The surface this binder covers combines the edge of a β-sheet with neighbouring helices on a GIY-YIG nuclease family protein from Calditrichota. The binder, an 89-residue minibinder, meets it with its third and fourth helices. All structures and binding effects here are computed, and would need experiments to confirm them.

Target sequence: MEACYLYILYSPSLDRYYVGTSHKPHLRLKYHNSSPRGYTRGGRPWKLVYVKEFASRAVAQKWERWLKQQKNRHLIERMLRGEFNWGE

Starting binder sequence: DLDENPENLSLREAIALLEELVEEASRDMEGVFRRLQRIARRARNPDIKSIVSTIVTAMAAQRATLTPSIMKIYIRSAIEDLKQKLAAQ

A model of the two together, with the target as the first chain:
Amino acid sequence: MEACYLYILYSPSLDRYYVGTSHKPHLRLKYHNSSPRGYTRGGRPWKLVYVKEFASRAVAQKWERWLKQQKNRHLIERMLRGEFNWGE
Amino acid sequence: DLDENPENLSLREAIALLEELVEEASRDMEGVFRRLQRIARRARNPDIKSIVSTIVTAMAAQRATLTPSIMKIYIRSAIEDLKQKLAAQ
Repeated sequence: MEACYLYILYSPSLDRYYVGTSHKPHLRLKYHNSSPRGYTRGGRPWKLVYVKEFASRAVAQKWERWLKQQKNRHLIERMLRGEFNWGE
Repeated sequence: DLDENPENLSLREAIALLEELVEEASRDMEGVFRRLQRIARRARNPDIKSIVSTIVTAMAAQRATLTPSIMKIYIRSAIEDLKQKLAAQ
């Protein structure tokens, strides 16, 4: 199975984070910043500020859903500082 | 050698250099990280400085768990940002 990544983008103009998963997060970032449509259109340019590798898409998507459900930017900011343990 | 004088890098030169660093990341992750830090510190071009500083900061926060695969993702994102800046000129 191919590795899948959880990634976090930051919009300076909106002061907001976006959480996603992809096998190729740098290409997803490019599309977020150039697509004529989508949730992230209004906050351009978005910057890649965090990447975490998981062994599968299913595991990465489980963590993506969990992180979105927390609705907690302080948690994201701890992750960006390296102060979060994925339980590995 | 483009990274010996990062002060004078153009956008096109920075893209070429970062593409070389992607290819070197698996062989010498620590050396690649140090070269990126030097570019972030010394580049005069504000787009190069800002874009490379962003990924250096993100990788530094993850330094203990950084892998070559993750480093390549960060470098490739910077390459795409630099290409967008170049296209906008």

Each step mutates the baseline, the best design so far. Residues belong to the binder unless marked as the target's.

Problem: Would the Y74K, D81S variant be preferred over the baseline for engaging the target?

Solution: No, the baseline is predicted to bind far better, and the variant finds no reliable placement. In helix 4, Y74 lies against target L48, Y50 and V51 and hydrogen-bonds to the V51 backbone, while D81 only grazes target L29. A charged lysine probably suits that hydrophobic patch poorly, though the two mutations cannot be separated.

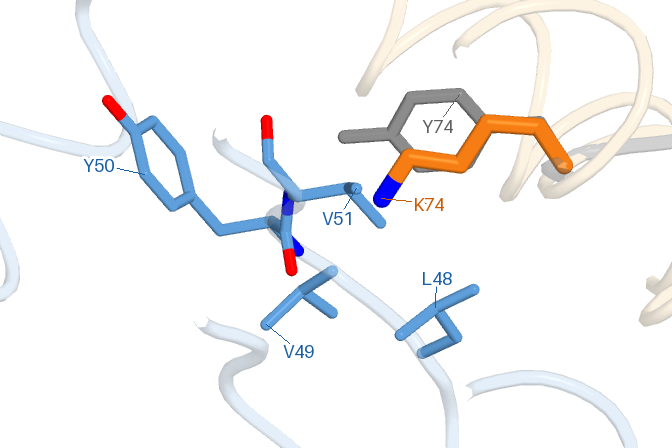
Y74K overlaid on the baseline pose near target L48 to V51, with the old side chain gray, the new one orange and target residues blue. Dashes in these pictures mark polar contacts in a single prediction; the text goes by what most predictions agree on, which may be fewer bonds.

Problem: How is binding affected by A58S?

Solution: Very negatively, in the prediction, with no dependable binding arrangement left. A58, in helix 3, rests on target V49. Serine may bury a hydroxyl there without a hydrogen-bond partner.

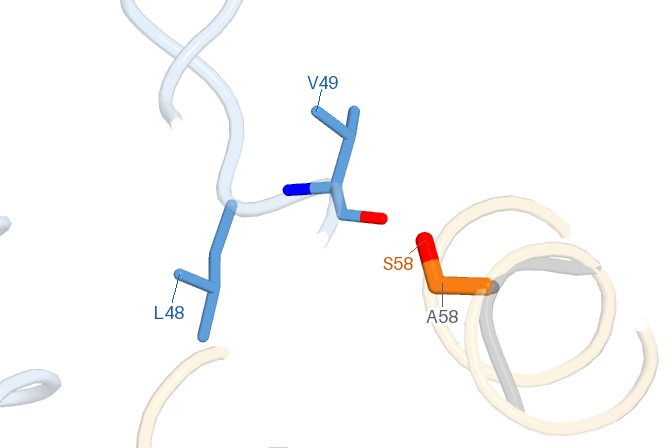
A58S overlaid on the baseline pose beside target L48 and V49.

Problem: Do A16R, I70E and Y74F together make the association less stable?

Solution: Yes, it is predicted to be much less stable, and the binder's position becomes uncertain. A16, in helix 1, has no lasting target contact. I70, in helix 4, leans on target E53, which a glutamate could repel. Y74F removes the hydroxyl at the strand edge. This step cannot apportion the blame.

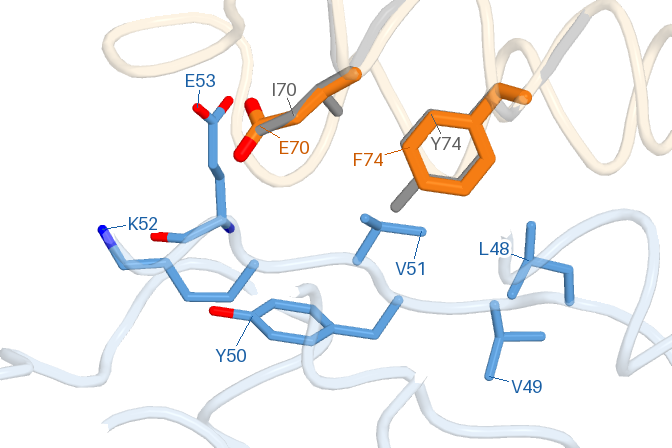
Y74F and I70E overlaid on the baseline pose along target L48 to E53.

Problem: Does the binder bind better with Q62L and T67K?

Solution: No, predicted binding is far worse, with no trustworthy pose. Q62, in helix 3, lies against target Y50 and hydrogen-bonds to the backbone of target V51, a bond leucine's side chain cannot make. That loss seems likelier to matter than the change at loop residue T67, which just brushes target E53.

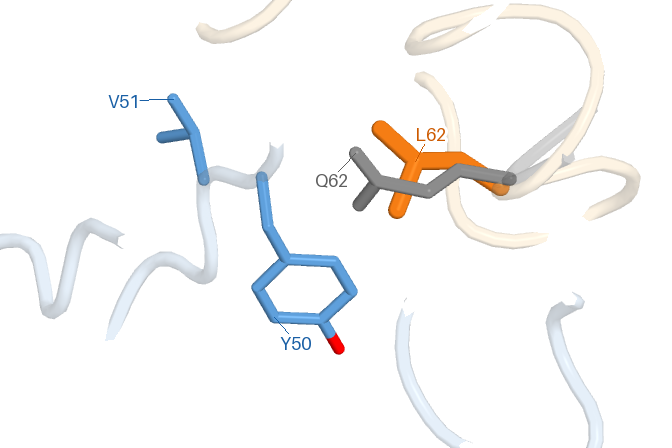
Q62L overlaid on the baseline pose beside target Y50 and V51.

Problem: Good or bad for binding: S50I with E80P?

Solution: Very bad, by the prediction, which yields no convincing complex. S50, in helix 3, hardly reaches target K47, but E80 forms a salt bridge with target K30. Proline gives up that charge and may also distort helix 4.

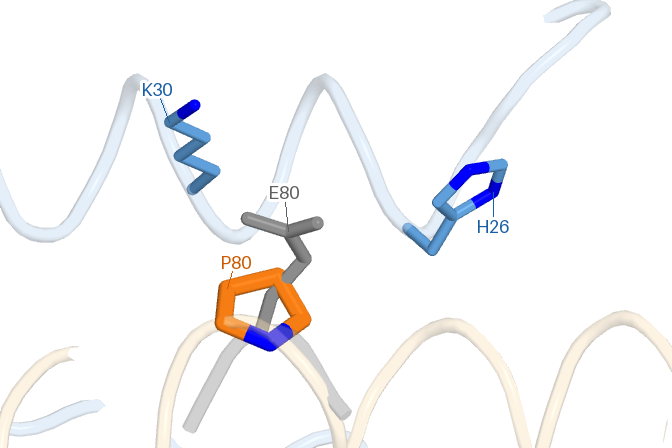
E80P overlaid on the baseline pose near target H26 and K30.

Problem: Is the Q62K, Y74A variant a weaker or stronger partner?

Solution: Much weaker, the modelling suggests, and it cannot be placed reliably. Both side chains that hydrogen-bond to the backbone of target V51 are replaced, and alanine is too short to cover target L48, Y50 and V51. Either change could be responsible.

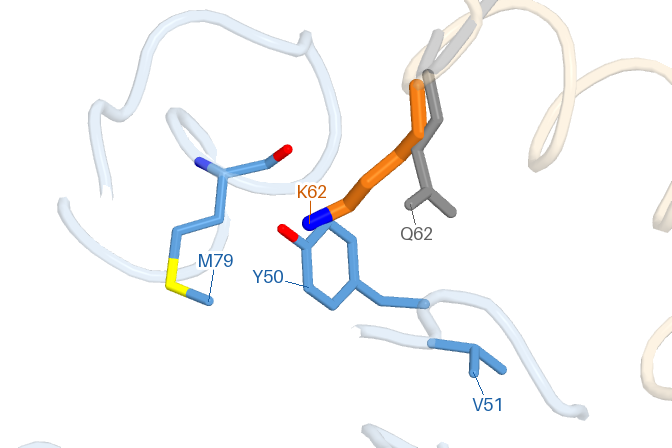
Q62K overlaid on the baseline pose near target Y50, V51 and M79.

Problem: Would the A61R, Y74N variant be preferred over the baseline?

Solution: No, the baseline is expected to bind better. In helix 3, position 61 trades contact with target R81 for target L80. N74 only skims target L48 and V51, without tyrosine's hydrogen bond or its contact with target Y50. The missing ring is a plausible cause.

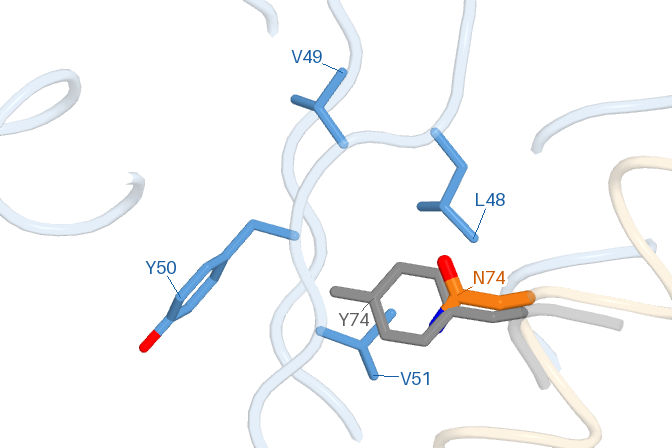
Y74N beside target L48 to V51.

Problem: How is binding affected by I73V?

Solution: Very negatively, as modelled. I73, in helix 4, nestles among target Y5, P25 and V51. Valine, one carbon smaller, meets target P25, H26 and L48 instead, and the binder shifts. Q62 and I70 find new strand contacts, but T54, A58 and A61 lose target K47, V49 and R81, respectively. Isoleucine seems to hold the helices in register.

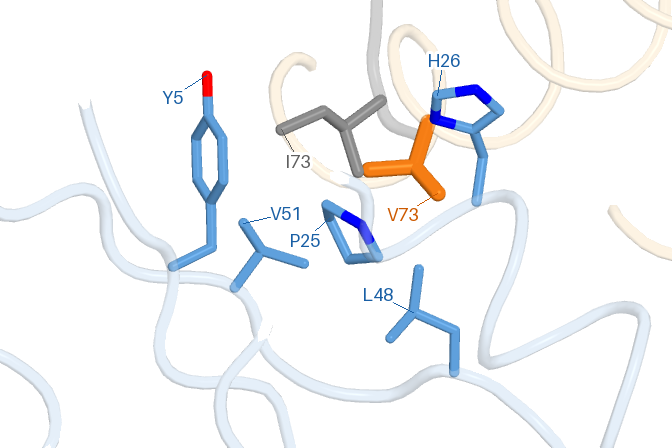
I73V among target Y5, P25, H26, L48 and V51.

Problem: Do S50D and E80Q make the association less stable?

Solution: Yes, computed stability drops sharply, and no credible pose emerges. Glutamine resembles E80 in shape but cannot form its salt bridge with target K30. That charge may therefore matter, although S50D, near target K47, could also contribute.

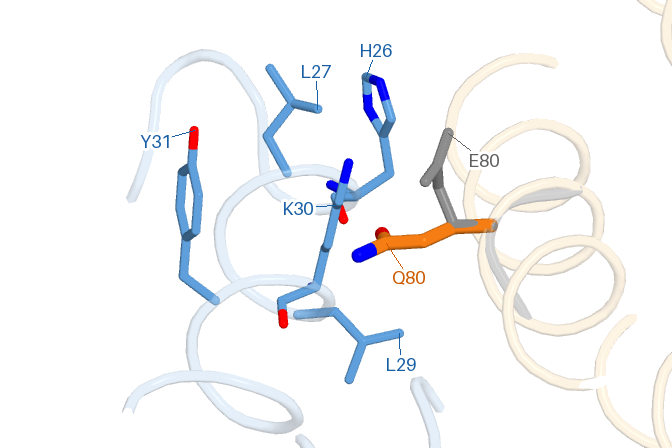
E80Q overlaid on the baseline pose near target H26, L27, L29, K30 and Y31.

Problem: Does the binder bind better with T54N and A61L?

Solution: Yes, it is predicted to, and both mutations join the baseline. In helix 3, N54 keeps threonine's contact with target K47 and adds a hydrogen bond to the backbone of target L48. L61 lets go of target R81 and only grazes target L80. The new bond is the likelier benefit, since amides pair well with exposed strand edges, but neither mutation is tested alone.

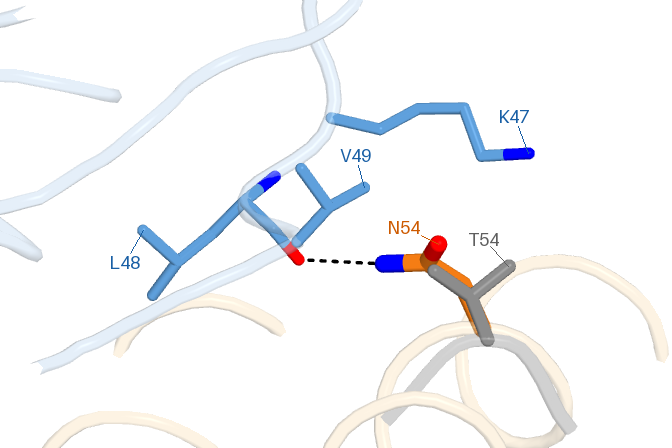
T54N beside target K47, L48 and V49.

Problem: Good or bad for binding: Q84L?

Solution: Very good, by the prediction, so it is carried forward. Q84, late in helix 4, makes only glancing contact with target K30, N33 and S34, whereas leucine settles against N33 and S34. Even polar residues offer carbon surface, and leucine probably covers it without the cost of stripping water from an amide.

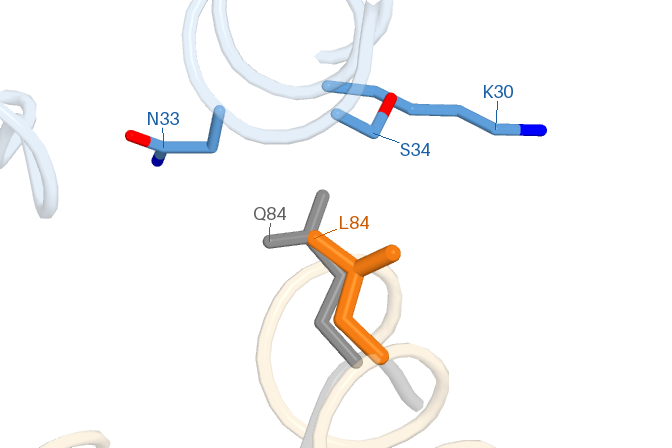
Q84L near target K30, N33 and S34.

Problem: Is the Y74F variant a weaker or stronger partner?

Solution: Apparently neither, as computed, so Y74 stays. Phenylalanine loses the hydrogen bond to target V51 but still covers target L48, Y50 and V51, and adds V49. The ring seems to matter more than the hydroxyl. This casts suspicion on A16R or I70E in step 3, though that baseline was different.

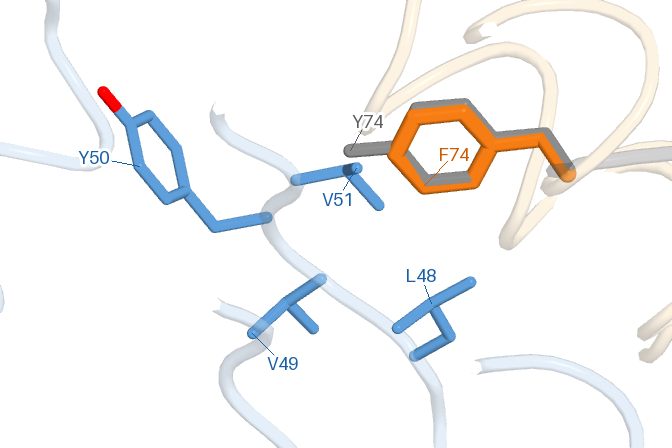
Y74F against target L48 to V51.

Problem: Would the S69R, R76L, D81L variant be preferred over the baseline?

Solution: Yes, it is predicted to bind better and becomes the baseline. All three positions lie in helix 4. S69 scarcely reaches target Y5 and E53, while arginine forms a salt bridge with E53. L76 keeps the old contact with target H26. L81 lies snugly against target L29 and N33, which aspartate only brushed. Charge pairing and hydrophobic burial may both help, in unknown shares.

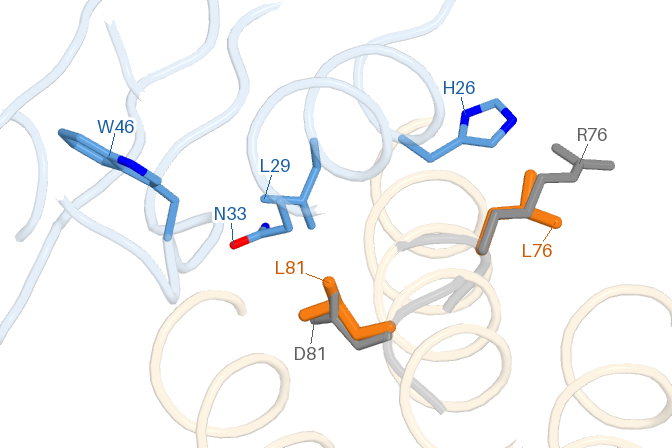
D81L and R76L near target H26, L29, N33 and W46.

Problem: How is binding affected by L76T and E80W?

Solution: Very negatively, the prediction says. T76 still meets target H26. W80 touches target K30 but loses glutamate's salt bridge to it and its contact with H26. Every replacement of E80 has come with a large predicted loss, suggesting the charge matters, though each came with a second mutation.

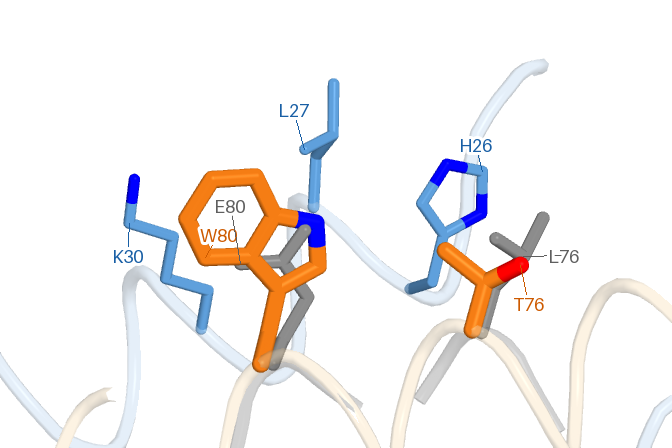
E80W and L76T near target H26, L27 and K30.

Problem: Does I73F make the association less stable?

Solution: Yes, far less stable in the model. The ring keeps target Y5 and P25 but exchanges V51 for K24 and H26. Y74 and S77 gain strand contacts, yet N54 loses its hydrogen bond to target L48, and L81 and L84 lose target N33. With valine also faring badly, this site appears to need isoleucine's size and shape.

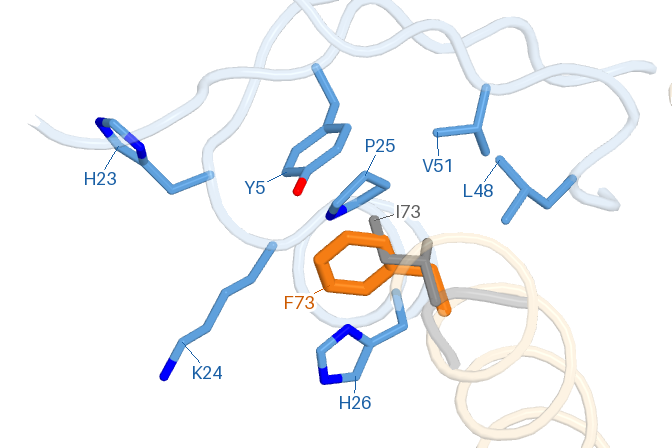
I73F among target Y5, H23 to H26, L48 and V51.

Problem: Does the binder bind better with N54Y and R69W?

Solution: No, it is predicted to bind far worse. Y54 actually extends its contacts, touching target K47, L48 and V49 and hydrogen-bonding to their backbone. However, W69 reduces the salt bridge with target E53 to a hydrogen bond, L81 loses target N33, and L84 loses target S34. The lost charge pair, or bulk that unseats helix 4, may outweigh the local gain.

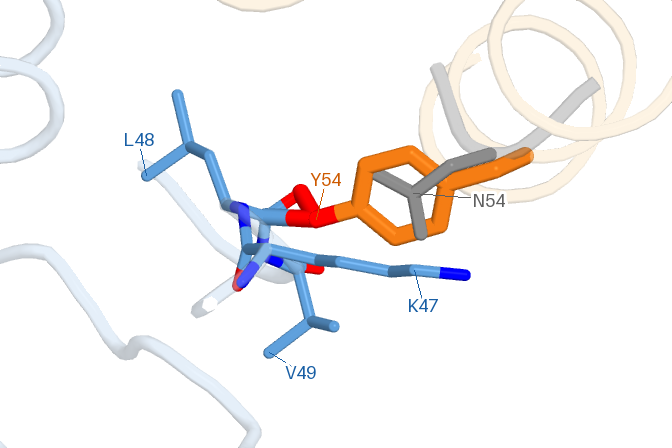
N54Y beside target K47, L48 and V49.

Problem: Good or bad for binding: R69Y with Y74W?

Solution: Very bad, as predicted. Y69 gives up the salt bridge with target E53 to touch target Y5 and hydrogen-bond to the backbone of target H23. W74 covers target L48 to V51 without tyrosine's hydrogen bond. L61, S77 and L81 gain contacts, but N54, A58 and I70 lose their hold on target K47, V49 and V51, respectively. Since phenylalanine managed without the hydroxyl, tryptophan's bulk or the missing arginine is the likelier cause.

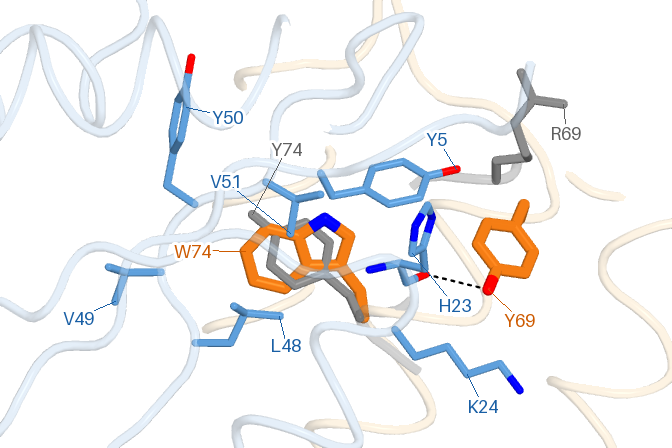
Y74W and R69Y near target Y5, H23, K24 and L48 to V51.

Problem: Is the L81Y, L84M variant a weaker or stronger partner?

Solution: Weaker, the prediction indicates, so the baseline stands. Y81 leaves target L29 and N33 for P45 and K47, while M84 keeps target N33 but swaps S34 for P45. S50, I51 and S77 gain strand contacts, but E80 loses its salt bridge with target K30. The longer side chains may draw helix 4 away from the target's helix.

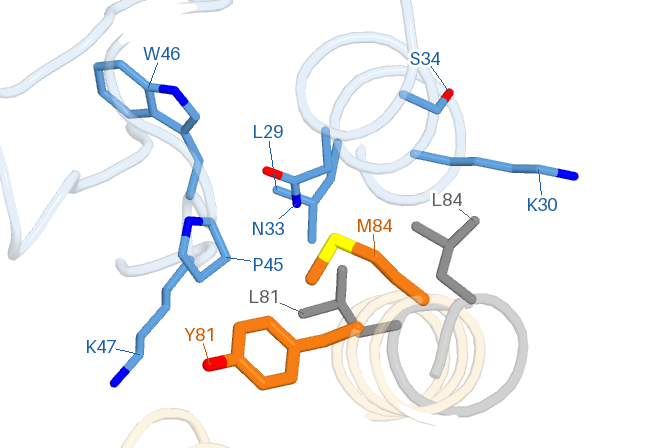
L81Y and L84M near target L29, K30, N33, S34 and P45 to K47.

The best design carries T54N, A61L, S69R, R76L, D81L and Q84L. It is predicted to bind far better than the starting binder, with a confidently modelled interface.

Final binder sequence: DLDENPENLSLREAIALLEELVEEASRDMEGVFRRLQRIARRARNPDIKSIVSNIVTAMALQRATLTPRIMKIYILSAIELLKLKLAAQ

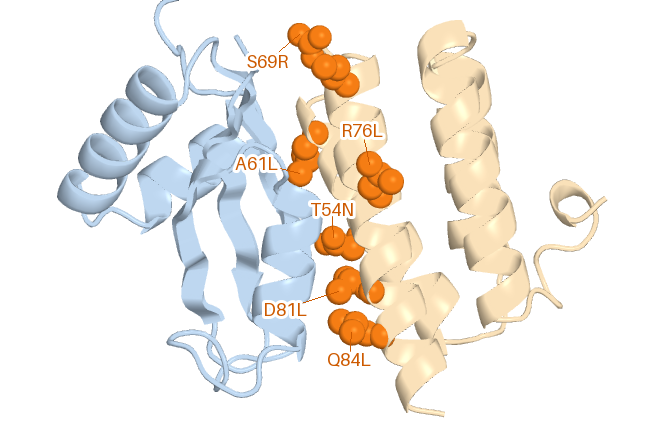
The final complex, with the target pale blue, the binder pale orange and side chains that differ from the start as orange spheres.

Along the target's strand edge, the predictions favor backbone hydrogen bonds from N54 to target L48 and from Q62 to target V51, with a small nonpolar A58 against target V49. At the centre, they favor isoleucine at 73, among target Y5, P25 and V51, and tyrosine or phenylalanine at 74, over target L48, Y50 and V51. Around this core, they favor R69 paired with target E53, E80 paired with target K30, and leucines at 81 and 84 against target L29, N33 and S34. Of the retained mutations, only Q84L shows its predicted benefit in isolation.

The predictions disfavor serine at 58 and either shrinking or enlarging I73. Less directly, because other mutations came along, they argue against replacing Q62, removing the ring at 74, giving up either salt bridge, or adding bulkier aromatics at 54, 69, 74, 80 and 81.